Interviewer: The target is an HTH HARE-type domain-containing protein from Rubrobacteraceae: MDFKTAARLVLEEVGHPLHYGDITEIALESGYLKSAGRTPHNTMRARLSVDVRDNEESPFRQTAPGVYGLKEGGP

The starting antibody Fv, with heavy (HC) and light (LC) chains each numbered sequentially, is: VH: EVQLVQSGAEVKKPGASVKVSCKASGYTIIYHQMHWVRQAPGQGLEWIGGIFLFSGETIYRRKFQGRVTMTADTSTSTVYMELSSLRSEDTAVYYCARSHGFSLAYWGQGTLVTVSS VL: DVQVTQSPSSLSASVGDRVTITCRSSQSLLDSKDFSLLSWYLHKPGKAPQLLIYEGSFRFSGVPDRFSGSGSGTDFTLTISSLQPEDFATYYCMQSAQDPLTFGQGTKVEIK

Computed backbone of the complex, before any changes:
């Protein structure tokens, strides 16, 4: 699955904001991400930061530098 | 709140093993890494290794490879570090620490392990 | 292994002083062009270490704003803008860009 979908699933399961590095590790270990590139953490950061910046319909919010959660009404 | 509570001080003879526990609360442990760091008397902090609890995957600093084992019991929310073939230079305070991204944000209170003849 | 070296090894200061501590890495710690994988810790005898700064410059939750981190790549600075009585401690930097994770040797901040 793609990085944004993986991040949404991880944040729904965990139920609180996480650093993008932690989101990435959980997604890889859960099998949500199949990419083994040396930069999956950078890709996750880029996808989340761009979505929060550019997509008014984003399910994500940034709660601190590098830290992302779901918008209110989610876990 | 995230809390890490470690087992009590240990006194060991050279050649023995020690197993330190770290009981976690305030979060779901399978979604995070747990790291172990020690400080010998008069020395700085030294990383020993870590475990990602979901997969059980471990990474150990090379100098400890073959002497250290990190495990978890998710039913009790407890992580363990076992160090074998103890030497006097293993006398230290041992800390567990939970990751926050690429940093170590939440720390246990420390466990003094003394190795003496 | 990536070596990180702190300077000074110790210093004496008074309450209210501005304190700076440096950390130099043997290799670049950049994960991307925007941040470096270096963190700062405060440690008092008999207490657990405390995370102060992550990724070079970001204060961890609950850390007072008198603590700031700066620098990128190989050269990093922790600054305490106005030293408080609770700030007398040993400070460590740690790199997490490469396995193994490595700490600086520590900087002891003592009361003058």
């Amino acid at each position: 699955m793609d990085f944004k979908t993986a991040a949404r699933l991880v944040l729904e399961e965990v139920g609180h904001p996480l650093h993008y590095g932690d989101i990435t590790e959980i997604a890889l270990e859960s099998g949500y991400l199949k990419s083994a590139g040396r930069t999956p953490h950078n890709t996750m950061r880029a996808r989340l930061s761009v979505d929060v910046r550019d997509n008014e319909e984003s399910p994500f919010r940034q709660t601190a530098p590098g830290v992302y959660g779901l918008k209110e009404g989610g876990p | 709140e995230v809390q890490l509570v470690q087992s009590g001080a240990e006194v060991k003879k050279p050649g023995a093993s020690v197993k330190v526990s770290c009981k976690a609360s305030g979060y779901t442990i399978i979604y995070h890494q747990m790291h172990w760091v020690r400080q010998a008397p008069g020395q700085g902090l030294e990383w020993i290794g870590g475990i990602f609890l979901f997969s059980g995957e471990t990474i150990y600093r090379r100098k400890f490879q073959g002497r250290v084992t990190m495990t978890a019991d998710t039913s009790t929310s407890t992580v363990y570090m076992e160090l074998s073939s103890l030497r006097s230079e293993d006398t230290a305070v041992y800390y567990c620490a939970r990751s926050h991204g690429f940093s170590l944000a939440y720390w246990g209170q420390g466990t003094l392990v003394t190795v003496s003849s | 292994d990536v070596q990180v070296t702190q300077s000074p090894s110790s210093l004496s200061a008074s309450v209210g002083d501005r304190v700076t501590i440096t950390c130099r890495s043997s290799q670049s710690l950049l994960d991307s062009k925007d941040f470096s994988l270096l963190s700062w810790y405060l440690h008092k005898p008999g207490k657990a270490p405390q995370l102060l700064i992550y990724e070079g410059s970001f204060r961890f939750s609950g850390v007072p704003d008198r603590f700031s981190g700066s620098g990128s790549g190989t050269d990093f600075t922790l600054t305490i803008s106005s030293l408080q009585p609770e700030d007398f401690a040993t400070y460590y930097c740690m790199q997490s860009a490469q396995d193994p994770l490595t700490f600086g040797q520590g900087t002891k901040v003592e009361i003058k």

Designer: All structures and binding outcomes here are computed predictions, not experimental measurements.

Interviewer: What happens with HC Phe102→Ser, in CDR-H3?

Designer: Predicted binding is much weaker, so the starting design remains the running best. The phenylalanine lies against target His19, Tyr20, Gly21 and His41, and with serine the antibody cannot be placed reliably. A small polar side chain probably cannot cover that largely aromatic patch.

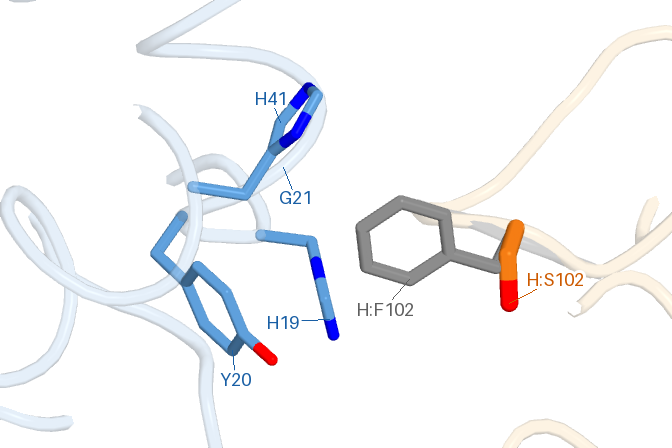
HC Phe102→Ser overlaid on the earlier pose, with the old side chain gray, the new one orange, and target His19, Tyr20, Gly21 and His41 blue. Only one of the repeated predictions is pictured each time, with dashes for its possible hydrogen bonds; the text goes by what most predictions agree on, which may be fewer bonds.

Interviewer: And LC Phe58→Tyr, in CDR-L2?

Designer: It ranks about the same and is not kept. Either ring rests on target Pro65. Nearby, LC Tyr54 gains contact with target His19 and LC Glu55 a hydrogen bond to target Tyr20, without evident benefit.

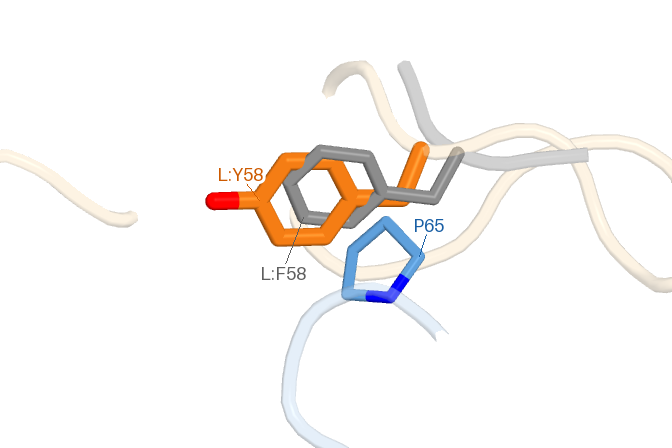
LC Phe58→Tyr beside target Pro65.

Interviewer: What about LC Gly56→Glu, in the same loop?

Designer: Predicted binding is essentially unchanged, and glycine stays. Neither residue makes a lasting contact with the target, which may be why the added size and charge matter so little.

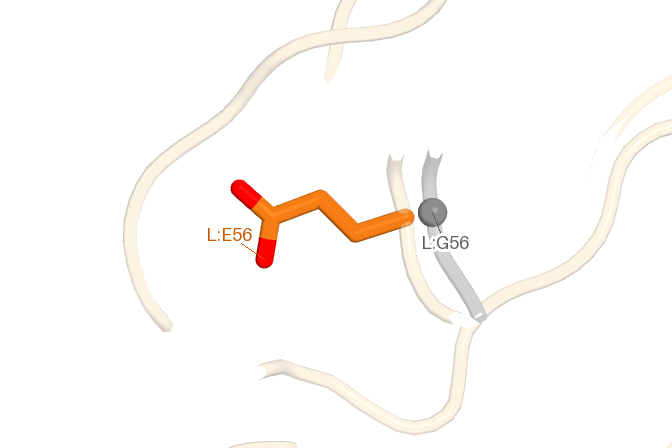
LC Gly56→Glu, with no target residue near enough to show.

Interviewer: How does the framework mutation LC Tyr54→Phe fare?

Designer: It ranks roughly level with the running best and is set aside. Removing the hydroxyl removes a hydrogen bond to the backbone of target Pro65, which the ring now only grazes. Elsewhere, HC Phe54 gains contact with target Ile26, while HC Ser55 loses its hydrogen bond to target Glu29.

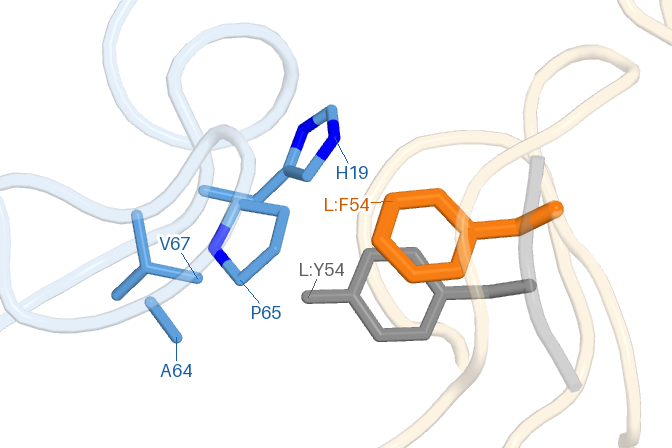
LC Tyr54→Phe with target His19, Ala64, Pro65 and Val67.

Interviewer: What comes of pairing HC Tyr31→Met in CDR-H1 with LC Asp31→His in CDR-L1?

Designer: The pair is expected to hurt and is dropped. The tyrosine sits against target Glu13, Val14 and Ile26, and the aspartate's backbone hydrogen-bonds to target Asn42. The variant's placement is too uncertain to reveal new contacts, and neither mutation can be blamed alone.

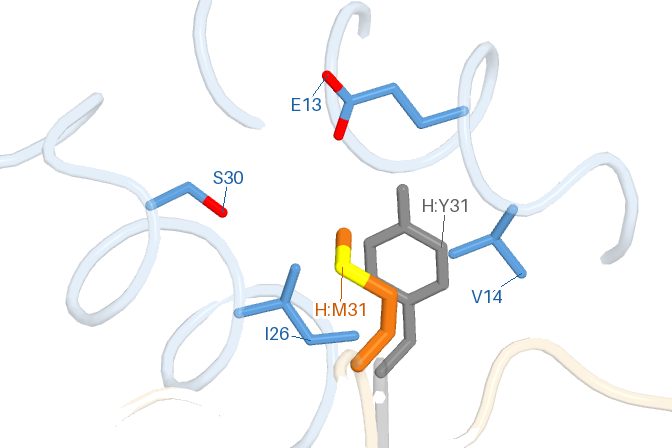
HC Tyr31→Met with target Glu13, Val14, Ile26 and Ser30.

Interviewer: What does HC His100→Phe do in CDR-H3?

Designer: The modelled interface improves greatly, making this the running best. Histidine only brushes target His19, Asp22 and Val67, whereas phenylalanine settles against His19 and Val67. A larger, nonpolar ring plausibly fits better against the valine's methyl groups and the target histidine's ring.

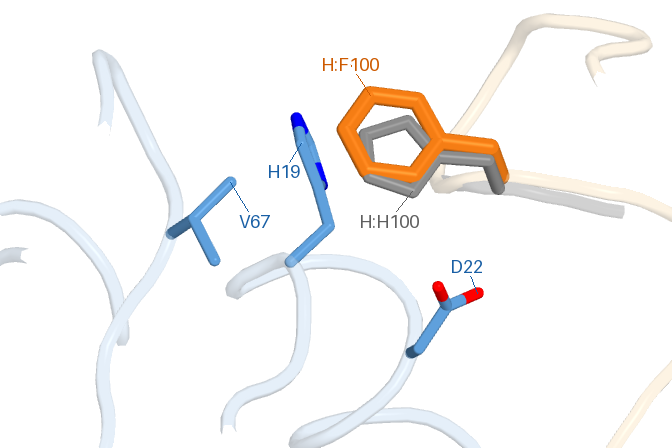
HC His100→Phe with target His19, Asp22 and Val67.

Interviewer: How about HC Phe54→Tyr in CDR-H2 together with LC Glu55→Thr in CDR-L2?

Designer: That variant ranks far lower, so neither mutation carries forward. In the running best, HC Phe54 contacts target Glu29 and Ser30, and LC Glu55 hydrogen-bonds to target His19. No dependable binding arrangement emerges for the variant. Threonine may be too short for that bond, but this trial cannot separate the two effects.

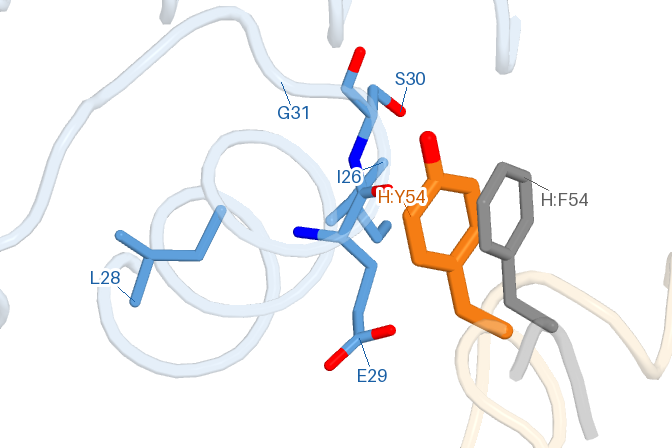
HC Phe54→Tyr overlaid on the earlier pose, near target Ile26, Glu29 and Ser30.

Interviewer: And HC Tyr31→Val, by itself?

Designer: It is predicted to weaken binding, and tyrosine stays. The ring spans target Val14 and Ile26, but valine reaches only Ile26, and HC Phe54 also loses touch with target Ser30. This hydrophobic patch seems to need more reach than valine offers.

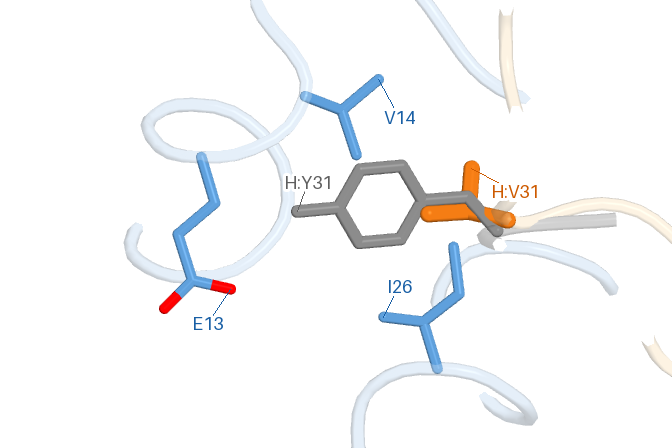
HC Tyr31→Val with target Glu13, Val14 and Ile26.

Interviewer: What happens when HC His32→Phe in CDR-H1 accompanies HC Phe54→Leu in CDR-H2?

Designer: Predicted binding is stronger, and both join the running best. HC His32 only skims target His16 and Leu18, while phenylalanine lies against Leu18 and Asp22. At HC position 54, leucine keeps contact with target Glu29 and trades Ser30 for Ile26. Both now engage nonpolar target side chains, a plausible source of the gain, though the credit cannot be divided.

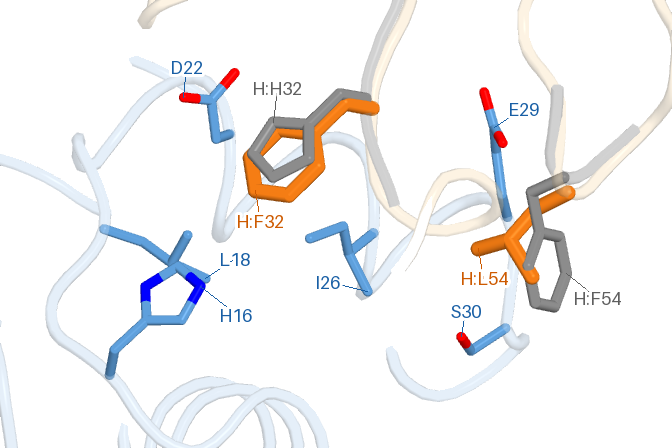
HC His32→Phe and HC Phe54→Leu with target His16, Leu18, Asp22, Ile26, Glu29 and Ser30.

Interviewer: What about HC Gly101→Leu, in CDR-H3?

Designer: The modelled interface deteriorates sharply, and the mutation is discarded. Glycine's backbone hydrogen-bonds to target Asp22, and with leucine the complex has no trustworthy arrangement. The loop probably runs too close to the target here to accommodate a side chain.

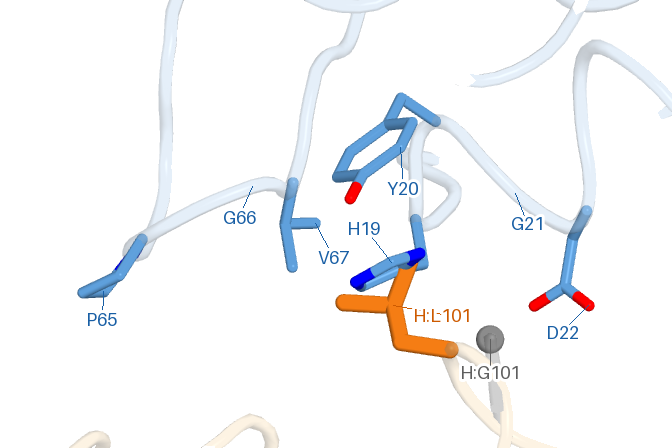
HC Gly101→Leu overlaid on the earlier pose, near target His19, Tyr20, Gly21, Asp22 and Val67.

Interviewer: How does LC Tyr54→Phe fare on the current running best?

Designer: This time it ranks lower, so tyrosine remains. The hydrogen bond to the backbone of target Pro65 disappears again, leaving only glancing contact with His19 and Pro65, although HC Phe52 gains contact with target Glu25. The hydroxyl's value apparently depends on the surrounding design, in a way the contacts do not explain.

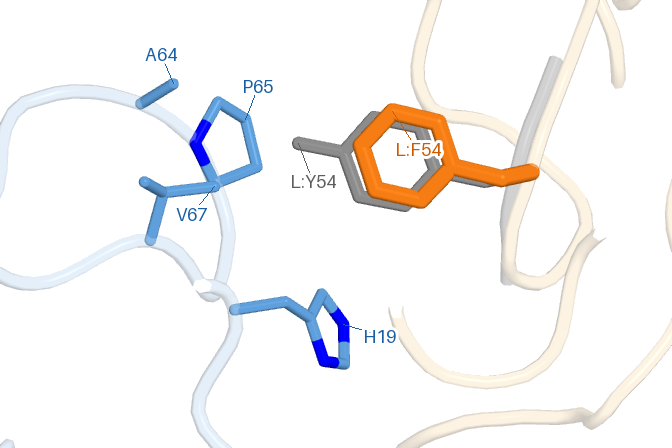
LC Tyr54→Phe beside target His19, Ala64, Pro65 and Val67.

Interviewer: And LC Phe35→Tyr, in CDR-L1?

Designer: It is expected to make little difference and is not adopted. Phenylalanine contacts target Tyr20 and Arg45, while tyrosine keeps only Arg45. Aromatic rings often sit well against arginine, and either seems adequate here.

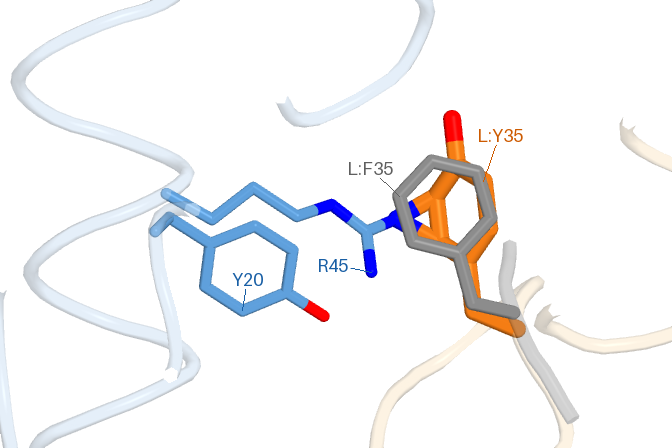
LC Phe35→Tyr with target Tyr20 and Arg45.

Interviewer: What follows from HC Ser99→Gln in CDR-H3 plus LC Glu55→Ser in CDR-L2?

Designer: Predicted binding is far weaker, and the running best stands. HC position 99 hardly meets target Asp22 with either residue, while LC Ser55 loses glutamate's hydrogen bond to target His19 and merely grazes it. Both trials replacing this glutamate fare badly, which suggests it matters, but each includes another mutation.

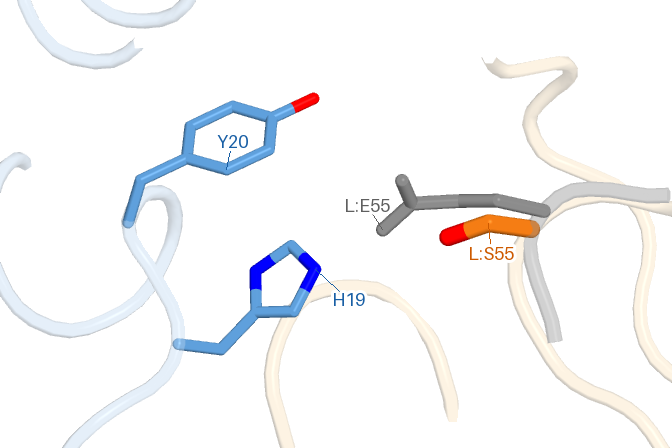
LC Glu55→Ser with target His19 and Tyr20.

Interviewer: What does HC Gly101→Asp do?

Designer: It is expected to hurt badly, so glycine is retained. Aspartate keeps the backbone hydrogen bond to target Asp22 and adds contact with His19 and Gly21, but the antibody shifts. HC Phe100 loses target Val67, and HC Phe102 leaves target His19 and Tyr20 for contact and a backbone hydrogen bond with Glu25. HC Tyr31 also gains a hydrogen bond to the backbone of target Glu13. As with leucine, crowding is a likely cause, perhaps compounded here by repulsion from target Asp22.

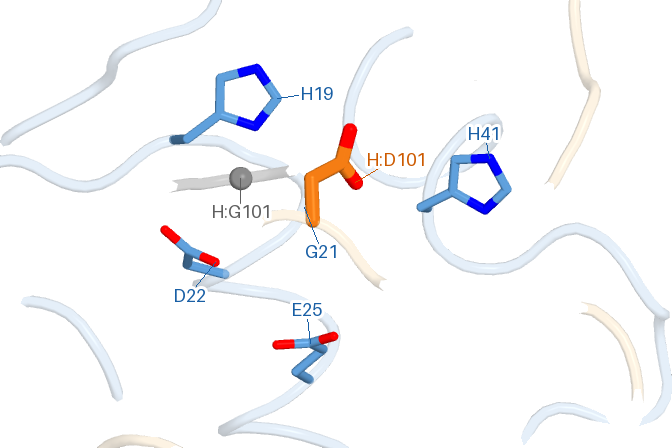
HC Gly101→Asp with target His19, Gly21, Asp22, Glu25 and His41.

Interviewer: How about HC Tyr31→Phe?

Designer: Predicted binding holds about steady, and tyrosine stays. Phenylalanine preserves the contacts with target Val14 and Ile26 and adds Glu13, while HC Phe52 picks up target Glu25. Alongside the valine result, this suggests the ring matters more than its hydroxyl.

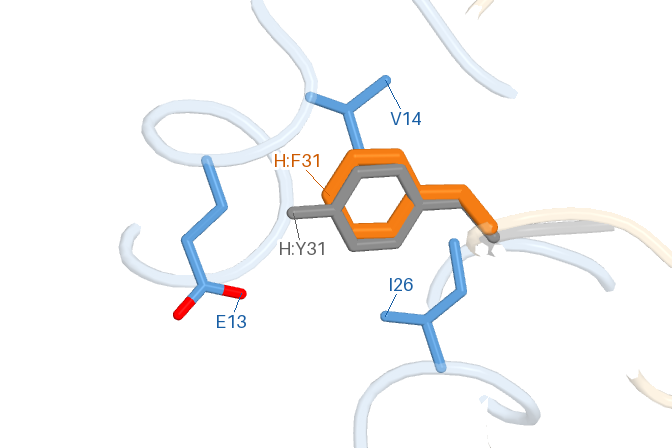
HC Tyr31→Phe with target Glu13, Val14 and Ile26.

Interviewer: And LC Asp31→Leu, in CDR-L1?

Designer: It is predicted to strengthen binding and enters the running best. The hydrogen bond from aspartate's backbone to target Asn42 gives way to leucine resting against Tyr20 and Asn42. LC Glu55 also gains contact and a hydrogen bond with target Tyr20. A nonpolar side chain probably suits that tyrosine's ring better than a carboxylate does.

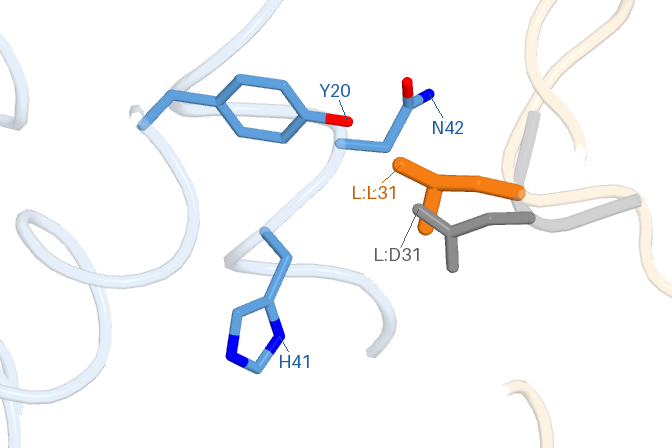
LC Asp31→Leu with target Tyr20, His41 and Asn42.

Interviewer: Which design is best overall?

Designer: The one carrying HC His32→Phe, HC Phe54→Leu, HC His100→Phe and LC Asp31→Leu, whose predicted binding is far stronger than the starting design's. Its sequence is: VH: EVQLVQSGAEVKKPGASVKVSCKASGYTIIYFQMHWVRQAPGQGLEWIGGIFLLSGETIYRRKFQGRVTMTADTSTSTVYMELSSLRSEDTAVYYCARSFGFSLAYWGQGTLVTVSS VL: DVQVTQSPSSLSASVGDRVTITCRSSQSLLLSKDFSLLSWYLHKPGKAPQLLIYEGSFRFSGVPDRFSGSGSGTDFTLTISSLQPEDFATYYCMQSAQDPLTFGQGTKVEIK

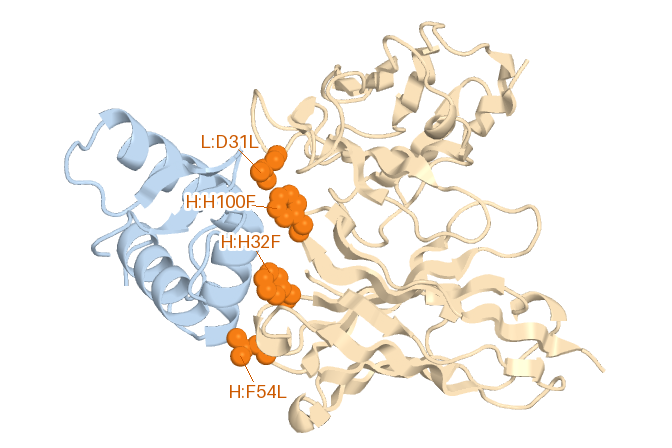
The whole final complex, with the target pale blue, the antibody pale orange and the mutated side chains as orange spheres.

Interviewer: So what does this target want from a binder?

Designer: The predictions favor a CDR-H3 with two nonpolar rings flanking a glycine: HC Phe100 against target His19 and Val67, HC Gly101 offering its backbone to target Asp22, and HC Phe102 covering target His19, Tyr20, Gly21 and His41.

Around that core, they favor hydrophobic coverage, with an aromatic ring at HC position 31 over target Val14 and Ile26, and leucine at LC position 31 beside target Tyr20. HC Phe32 and HC Leu54 are supported as a pair. Phenylalanine or tyrosine serves at LC positions 35 and 58. HC Phe52 lies along target Glu25, Ile26 and Glu29, though no trial varies it.

The polar groups that look worth keeping are the LC Tyr54 hydroxyl, bonded to the backbone of target Pro65, and, on less direct evidence, LC Glu55, bonded to target His19 and Tyr20. The predictions argue against bulk or negative charge at HC position 101, against shrinking the rings at HC positions 31 and 102, and probably against shortening LC Glu55.